Student: How does the starting minibinder sit on its target, a DUF285 domain-containing protein from Phocaeicola?

Target: MSKLYKPGSLKELRELVNNETVCLGDIDTSLITDMSWLFCDSKRTDFDGLETWDTSHVTTMERMFLRAKYFNHPIGNWDVSSVTNMECIFCGCSNFISR

Starting design: DEARADFREFIEELREFAREYGGPYRSEDESPEEFQEKLDEIFDRFIRKYRPQLSPAVRQMLFILQVTFFQAIKSGRPIDLDFVFTLKELIEAQ

Predicted complex (target, then binder):
Amino acid sequence: MSKLYKPGSLKELRELVNNETVCLGDIDTSLITDMSWLFCDSKRTDFDGLETWDTSHVTTMERMFLRAKYFNHPIGNWDVSSVTNMECIFCGCSNFISR
Amino acid sequence: DEARADFREFIEELREFAREYGGPYRSEDESPEEFQEKLDEIFDRFIRKYRPQLSPAVRQMLFILQVTFFQAIKSGRPIDLDFVFTLKELIEAQ
């Protein structure tokens, strides 16, 4: 129902996503306009809830997942109509699931 | 014009990428990581050049396309070329 956190800046958002005890789905991102580099070099293996993020006000996702080795989560539903910079959003996501 | 020509070349690069990735003669030396690097280059080259000129609708469609290719590679699944063609036509209609 309601989300537990409502960060007002990229700095606050980054602190939340780097906190191991915070579920990404508990974060209300509706105030965020900048997500650049957010998961850069992330070692997270669980991105549950990321698909629920409100991205409609985000203007940049530049290198958002740069070298996020384990990132593979469905985000195709995101509204990125306001995003004007997606440069290298998935660059260096090199650890693929082995079979 | 230049933008339309570059877009057609971009789409051709994606089609060739999809054929190579899903083809029966896929190189034994090419890992999923190498395919991801190729994909990043294709998208980044086009997006970087046309970033200020793309409409919101086109940016949304390119994002969906990029996510589709990315997830297919990460999951080891074939790329849906019918979907690529559909998005190409929607973008050209813009």

Tutor: Helices 2 and 3 lie across target loops. On helix 3, Phe63, Val67 and Phe70 cover a hydrophobic patch including the target's Ile75, Trp78, Met86 and Phe90. Helix 2 presents charged side chains around the target's Glu87 and Cys91. These structures and all the binding effects are computed, not measured.

Student: Take P32M/I64T. Binder Pro32 has no steady contact, and Ile64 grazes target Gly76.

Tutor: Predicted affinity is essentially unchanged, so the start remains the running best. Met32 reaches target Phe96 and Thr64 hydrogen-bonds to Gly76's backbone, but binder Arg51 loses a hydrogen bond, perhaps offsetting them.

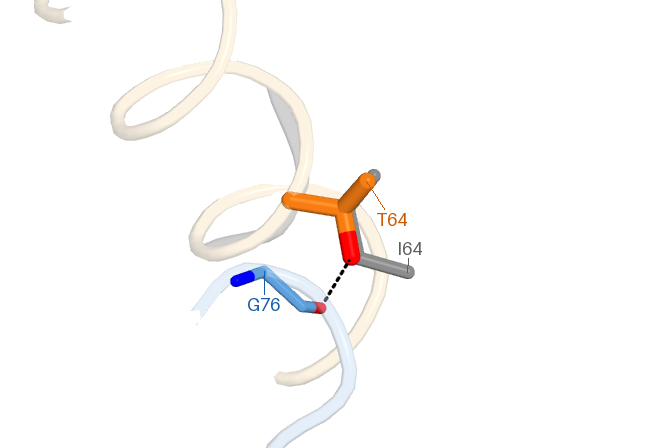
I64T beside target Gly76, with the old side chain gray, the new one orange and the target blue. These views use one predicted model apiece and draw its polar contacts as dashes; the text counts only contacts that most of the models share.

Student: What about E37D/Q66H? Glu37 has no regular partner, and Gln66 rests against target Phe90.

Tutor: Predicted affinity is higher, making this the running best. Asp37 hydrogen-bonds to target Gly92's backbone, and binder Asp40 gains a backbone bond too. His66 may suit Phe90 by offering a flat ring, though either mutation could be responsible.

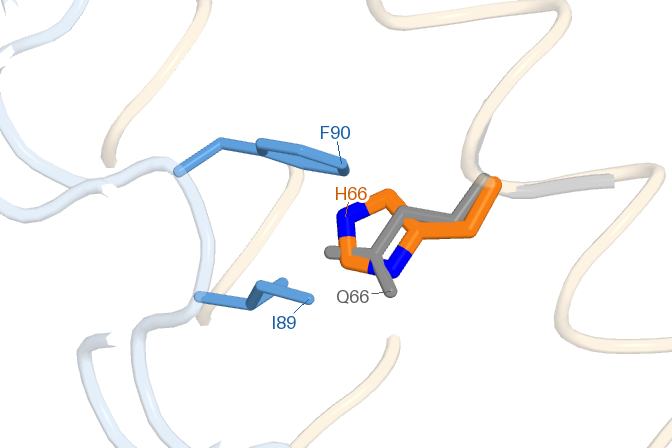
Q66H with target Ile89 and Phe90.

Student: And D37M/D40L/H66V/Q71G? Asp37, Asp40 and Gln71 bond to the target backbone at Gly92, Ile89 through Cys91, and His73 respectively; His66 touches Phe90.

Tutor: Predicted affinity is far lower, with no reliable placement of the binder. None of the new side chains can replace those hydrogen bonds, which probably leaves target backbone groups unsatisfied.

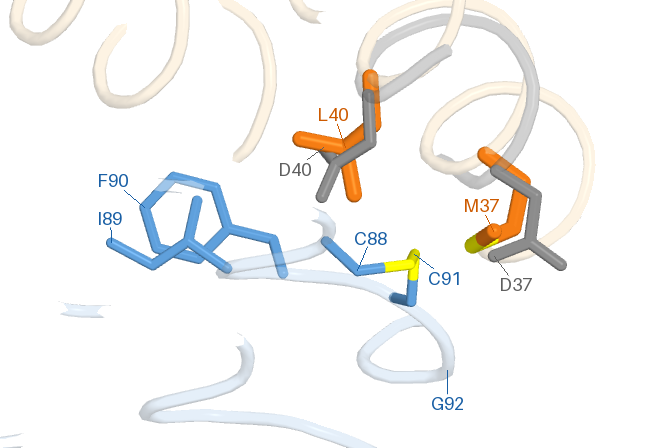
D40L and D37M laid onto the running best's pose, by target Cys88 through Gly92.

Student: How does F63Y/K74F/S75M/G76L fare? Phe63 sits in the hydrophobic patch, Lys74 bonds to the backbone of target Lys69 and Phe71, Ser75 bonds to Asn72, and Gly76 brushes Ser98.

Tutor: It gives lower predicted affinity. Tyr63 bonds to target Ile75's backbone, and Phe74 and Leu76 reach Phe96. These gains apparently cannot repay the hydrogen bonds lost at 74 and 75.

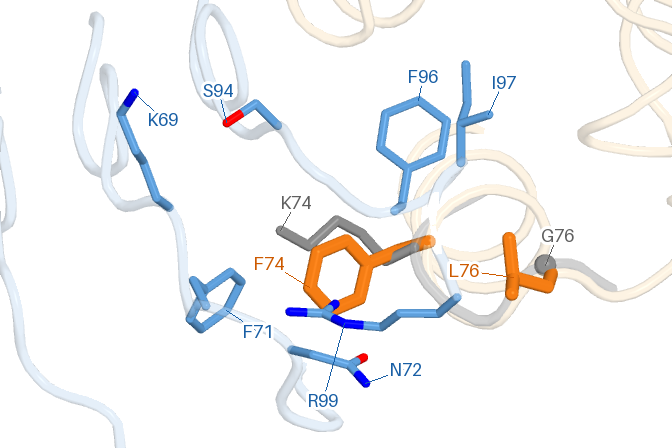
K74F and G76L near target Phe71, Asn72 and Phe96.

Student: In R51Q/F70L/Q71M/K74E, Arg51 starts out bonded to target Thr84, and Phe70 nestles against Phe71, Phe90 and Cys93. Gln71 and Lys74 have their backbone bonds.

Tutor: Here predicted affinity is lower. Gln51 finds target Met86's backbone, but Leu70 retains only Phe90, and Met71 and Glu74 make no hydrogen bonds. Unlike lysine, a charged glutamate cannot donate to backbone carbonyls, which may contribute.

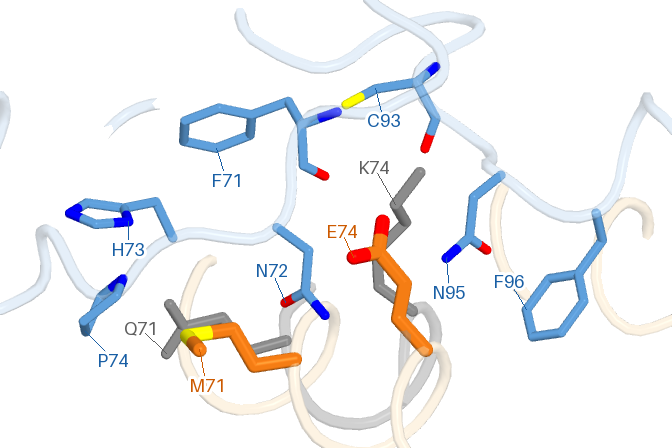
K74E and Q71M near target Phe71, Asn72 and His73.

Student: What of D44R/F70L/Q71L/S75Y? Asp44 bonds to target Cys88's backbone near Glu87, Phe70 has its three partners, and Gln71 and Ser75 bond to His73 and Asn72.

Tutor: No dependable complex emerges, and predicted affinity is much lower. Arginine might complement Glu87, but a smaller residue at 70 and disrupted polar contacts beside it could outweigh that.

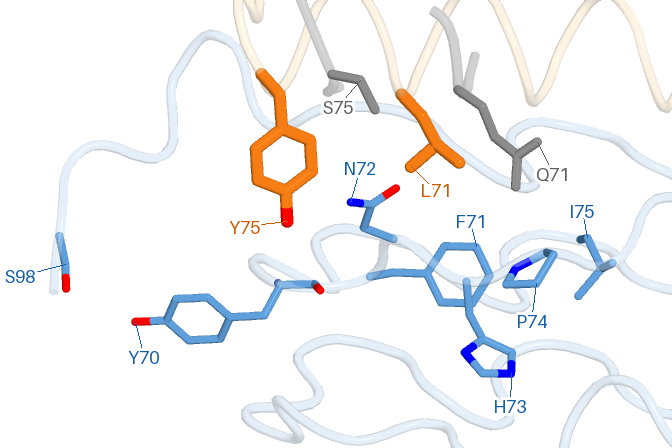
Q71L and S75Y around target Asn72, His73 and Pro74.

Student: Consider D40L/F70Y. Asp40 grips the target backbone from Ile89 to Cys91, and Phe70 lies between Phe71 and Phe90.

Tutor: The pair has far lower predicted affinity and no trustworthy pose. Leucine cannot make aspartate's hydrogen bonds, and tyrosine's hydroxyl may crowd a hydrophobic site. Their effects cannot be separated.

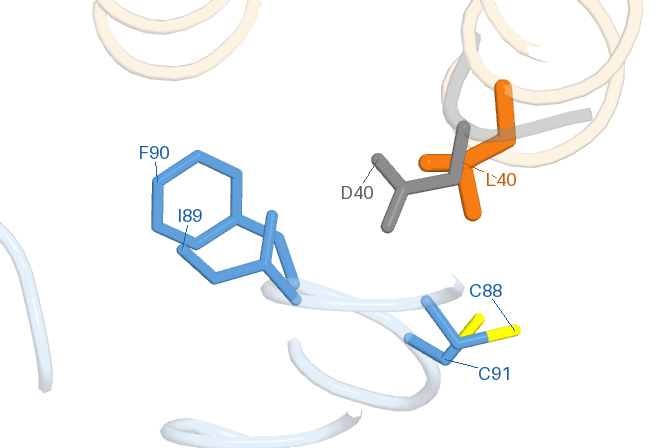
D40L beside target Cys88 through Cys91.

Student: And P32A/F70R/I73L/S75E? Pro32 now touches target Ser94, Phe70 meets Phe71, Phe90 and Cys93, Ile73 has no steady partner, and Ser75 bonds to Asn72.

Tutor: Predicted affinity ends up lower. Arg70 keeps only target Phe90, and the other three make no lasting contact. A flexible, charged chain probably fills that site poorly.

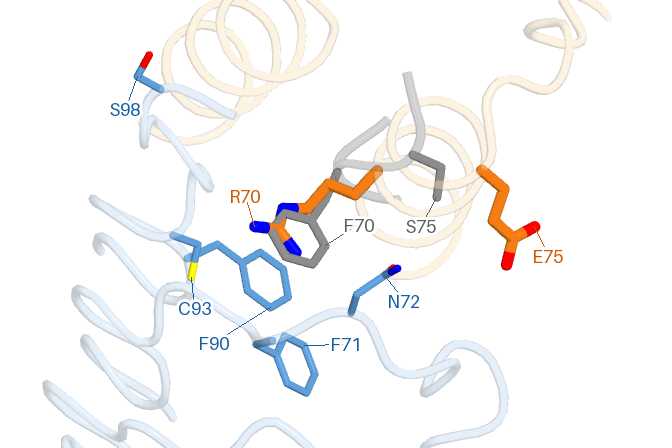
F70R and S75E with target Phe71, Asn72 and Phe90.

Student: What happens with R51L/P52A? Arg51 bonds to target Thr84's backbone, while Pro52 has no stable contact.

Tutor: This mutant's predicted affinity is higher, and it becomes the running best. Leu51 lies against target Thr84, Asn85 and Met86, and Ala52 touches Thr84. Leucine may extend the hydrophobic interface, while removing proline may relax the helix.

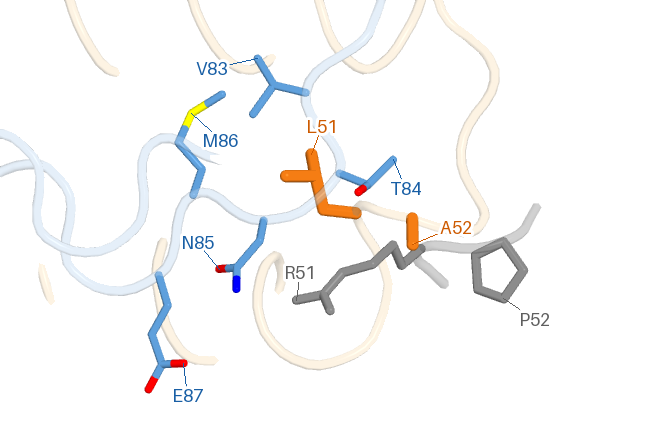
R51L and P52A along target Val83 through Glu87.

Student: Then A52N/R59M? Ala52 touches target Thr84, and Arg59 bonds to Ser81's backbone.

Tutor: Lower predicted affinity results. Asn52 bonds to Thr84 and Met59 contacts Val83, Thr84 and Met86, but the Ser81 bond disappears. Binder Leu51 also loses Thr84 and Met86, so the newcomers may be displacing it.

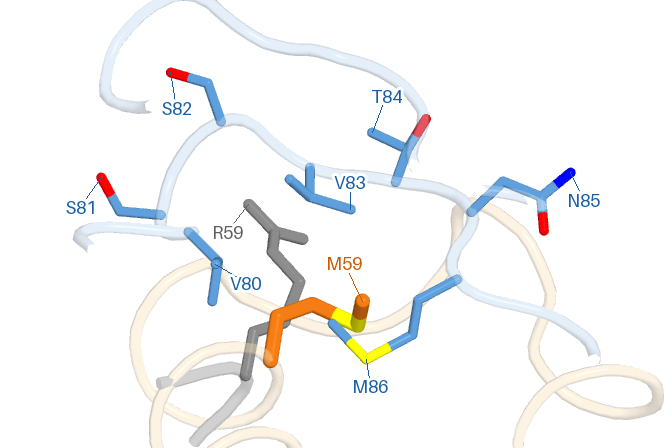
R59M near target Ser81, Val83, Thr84 and Met86.

Student: How about L51Y/F70T? Leu51 covers target Thr84 through Met86, and Phe70 still bridges Phe71, Phe90 and Cys93.

Tutor: Predicted affinity is drastically lower, and the binder's position is uncertain. Tyrosine may be too bulky at 51, and threonine too small and polar at 70.

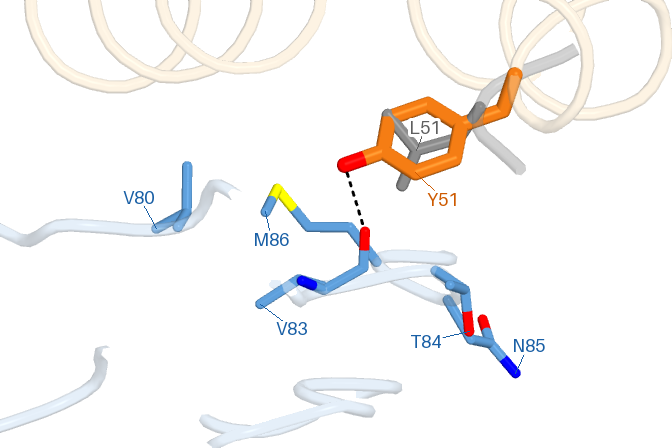
L51Y near target Thr84, Asn85 and Met86.

Student: Take E34Q/I47T/Q71N/S75E. Glu34 has no steady partner, Ile47 touches target Met86, Gln71 bonds to Asn72 and His73's backbone, and Ser75 bonds to Asn72.

Tutor: With higher predicted affinity, this takes over as the running best. Asn71 and Glu75 preserve those bonds, while Gln34 and Thr47 make no steady contact. The contacts don't clearly explain the gain. S75E also appeared in a losing mutant, so its surroundings may matter.

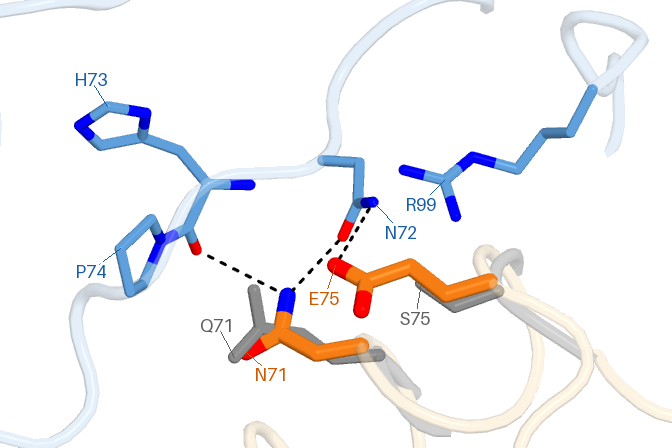
Q71N and S75E beside target Asn72 and His73.

Student: What about E33Q/Q36D/D37E/F70Q? Glu33 touches target Ser94 and Phe96, Gln36 touches Phe96, Asp37 now bonds to Ser94, and Phe70 holds its usual site.

Tutor: That combination has lower predicted affinity. Gln33 and Glu37 keep the old contacts and Asp36 shifts to Ser94, but Gln70 loses Phe71 and Cys93. Binder Asn71 and Lys74 each lose a backbone bond, suggesting that the ring helps seat its neighbors.

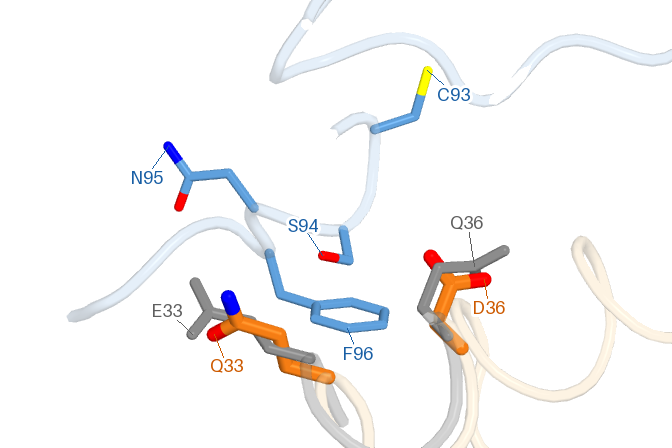
E33Q and Q36D near target Ser94 and Phe96.

Student: And F17I/D29G/D44N/F85D? Of these binder residues, only Asp44 steadily engages the target, at Cys88's backbone.

Tutor: Predicted affinity comes out higher, giving a new running best. Asn44 keeps the bond and fits against Cys88. Removing negative charge near target Glu87 plausibly helps, though the three mutations outside the interface could also contribute.

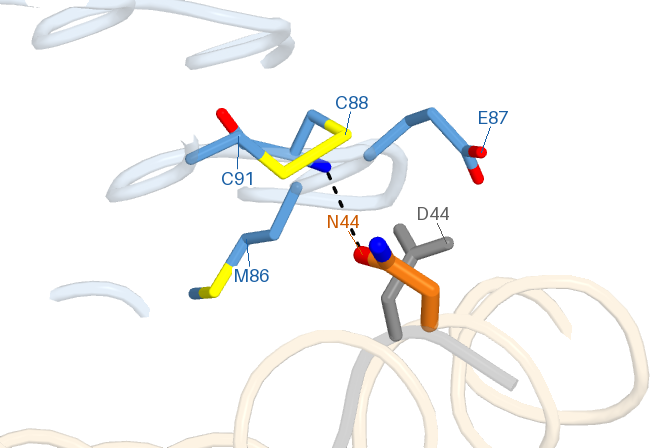
D44N near target Glu87 and Cys88.

Student: Consider P32R/D40H/R59N/F70Y. Pro32 now touches target Phe96, Asp40 touches Cys91, Arg59 bonds to Ser81, and Phe70 meets Phe71, Phe90 and Cys93.

Tutor: Predicted affinity is far lower, without a credible binding arrangement. Histidine and tyrosine may crowd their sites, and asparagine may fall short of Ser81.

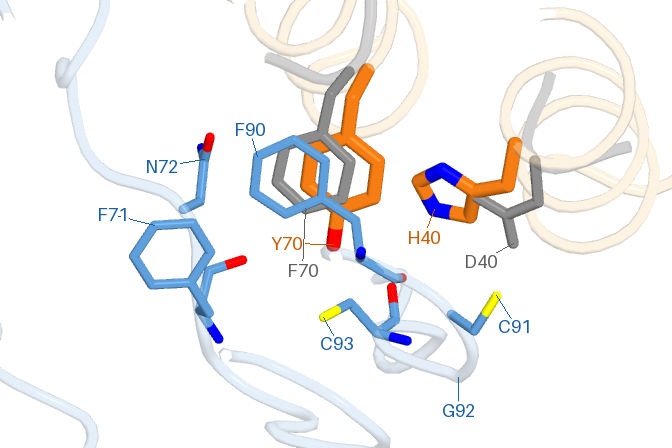
F70Y and D40H laid onto the running best's pose, near target Phe71, Phe90 and Cys91.

Student: What does Q36A/D40N do? Gln36 currently has no steady contact, and Asp40 rests against target Cys91.

Tutor: It leaves predicted affinity lower. Ala36 skims target Ser94, and Asn40 touches Phe90 and bonds to its backbone. Binder Phe70 loses Phe90, so the new bond may come at the expense of more valuable packing.

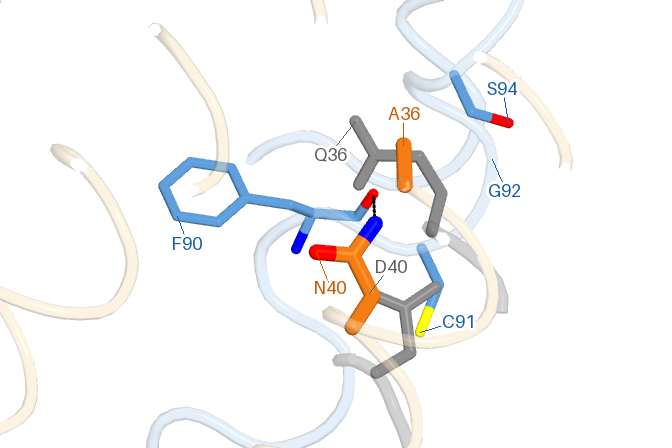
D40N and Q36A near target Phe90, Cys91 and Ser94.

Student: Which design is best overall?

Tutor: The one accumulating E37D/Q66H, R51L/P52A, E34Q/I47T/Q71N/S75E and F17I/D29G/D44N/F85D. Its predicted affinity is far higher than the start's, and its interface is confidently modelled.

Final design: DEARADFREFIEELREIAREYGGPYRSEGESPEQFQDKLDEIFNRFTRKYLAQLSPAVRQMLFILHVTFFNAIKEGRPIDLDFVDTLKELIEAQ

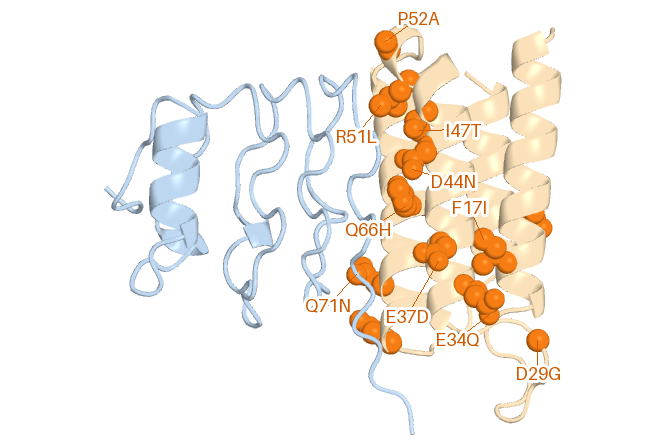
The final complex, target pale blue and binder pale orange, with side chains that differ from the start as orange spheres.

Student: So what does this target want from a binder?

Tutor: The predictions favor a hydrophobic center: binder Phe63 and Val67 over target Ile75, Leu51 against Met86, His66 against Phe90, and Phe70 spanning Phe71, Phe90 and Cys93. Around it, they favor polar side chains that satisfy the loops. Binder Arg59, Gln60 and Lys74 bond to exposed backbone, while Asn71 and Glu75 engage target Asn72. On helix 2, Asp40 sits by target Cys91, neutral Asn44 bonds to Cys88, and Arg48 pairs with Glu87.

They disfavor trading those hydrogen bonds for hydrophobic bulk. Every mutant replacing binder Asp40 or Phe70 also has lower predicted affinity, even with conservative substitutions. Mutations always come in groups here, so no single effect is isolated, but those two residues look the most important to keep.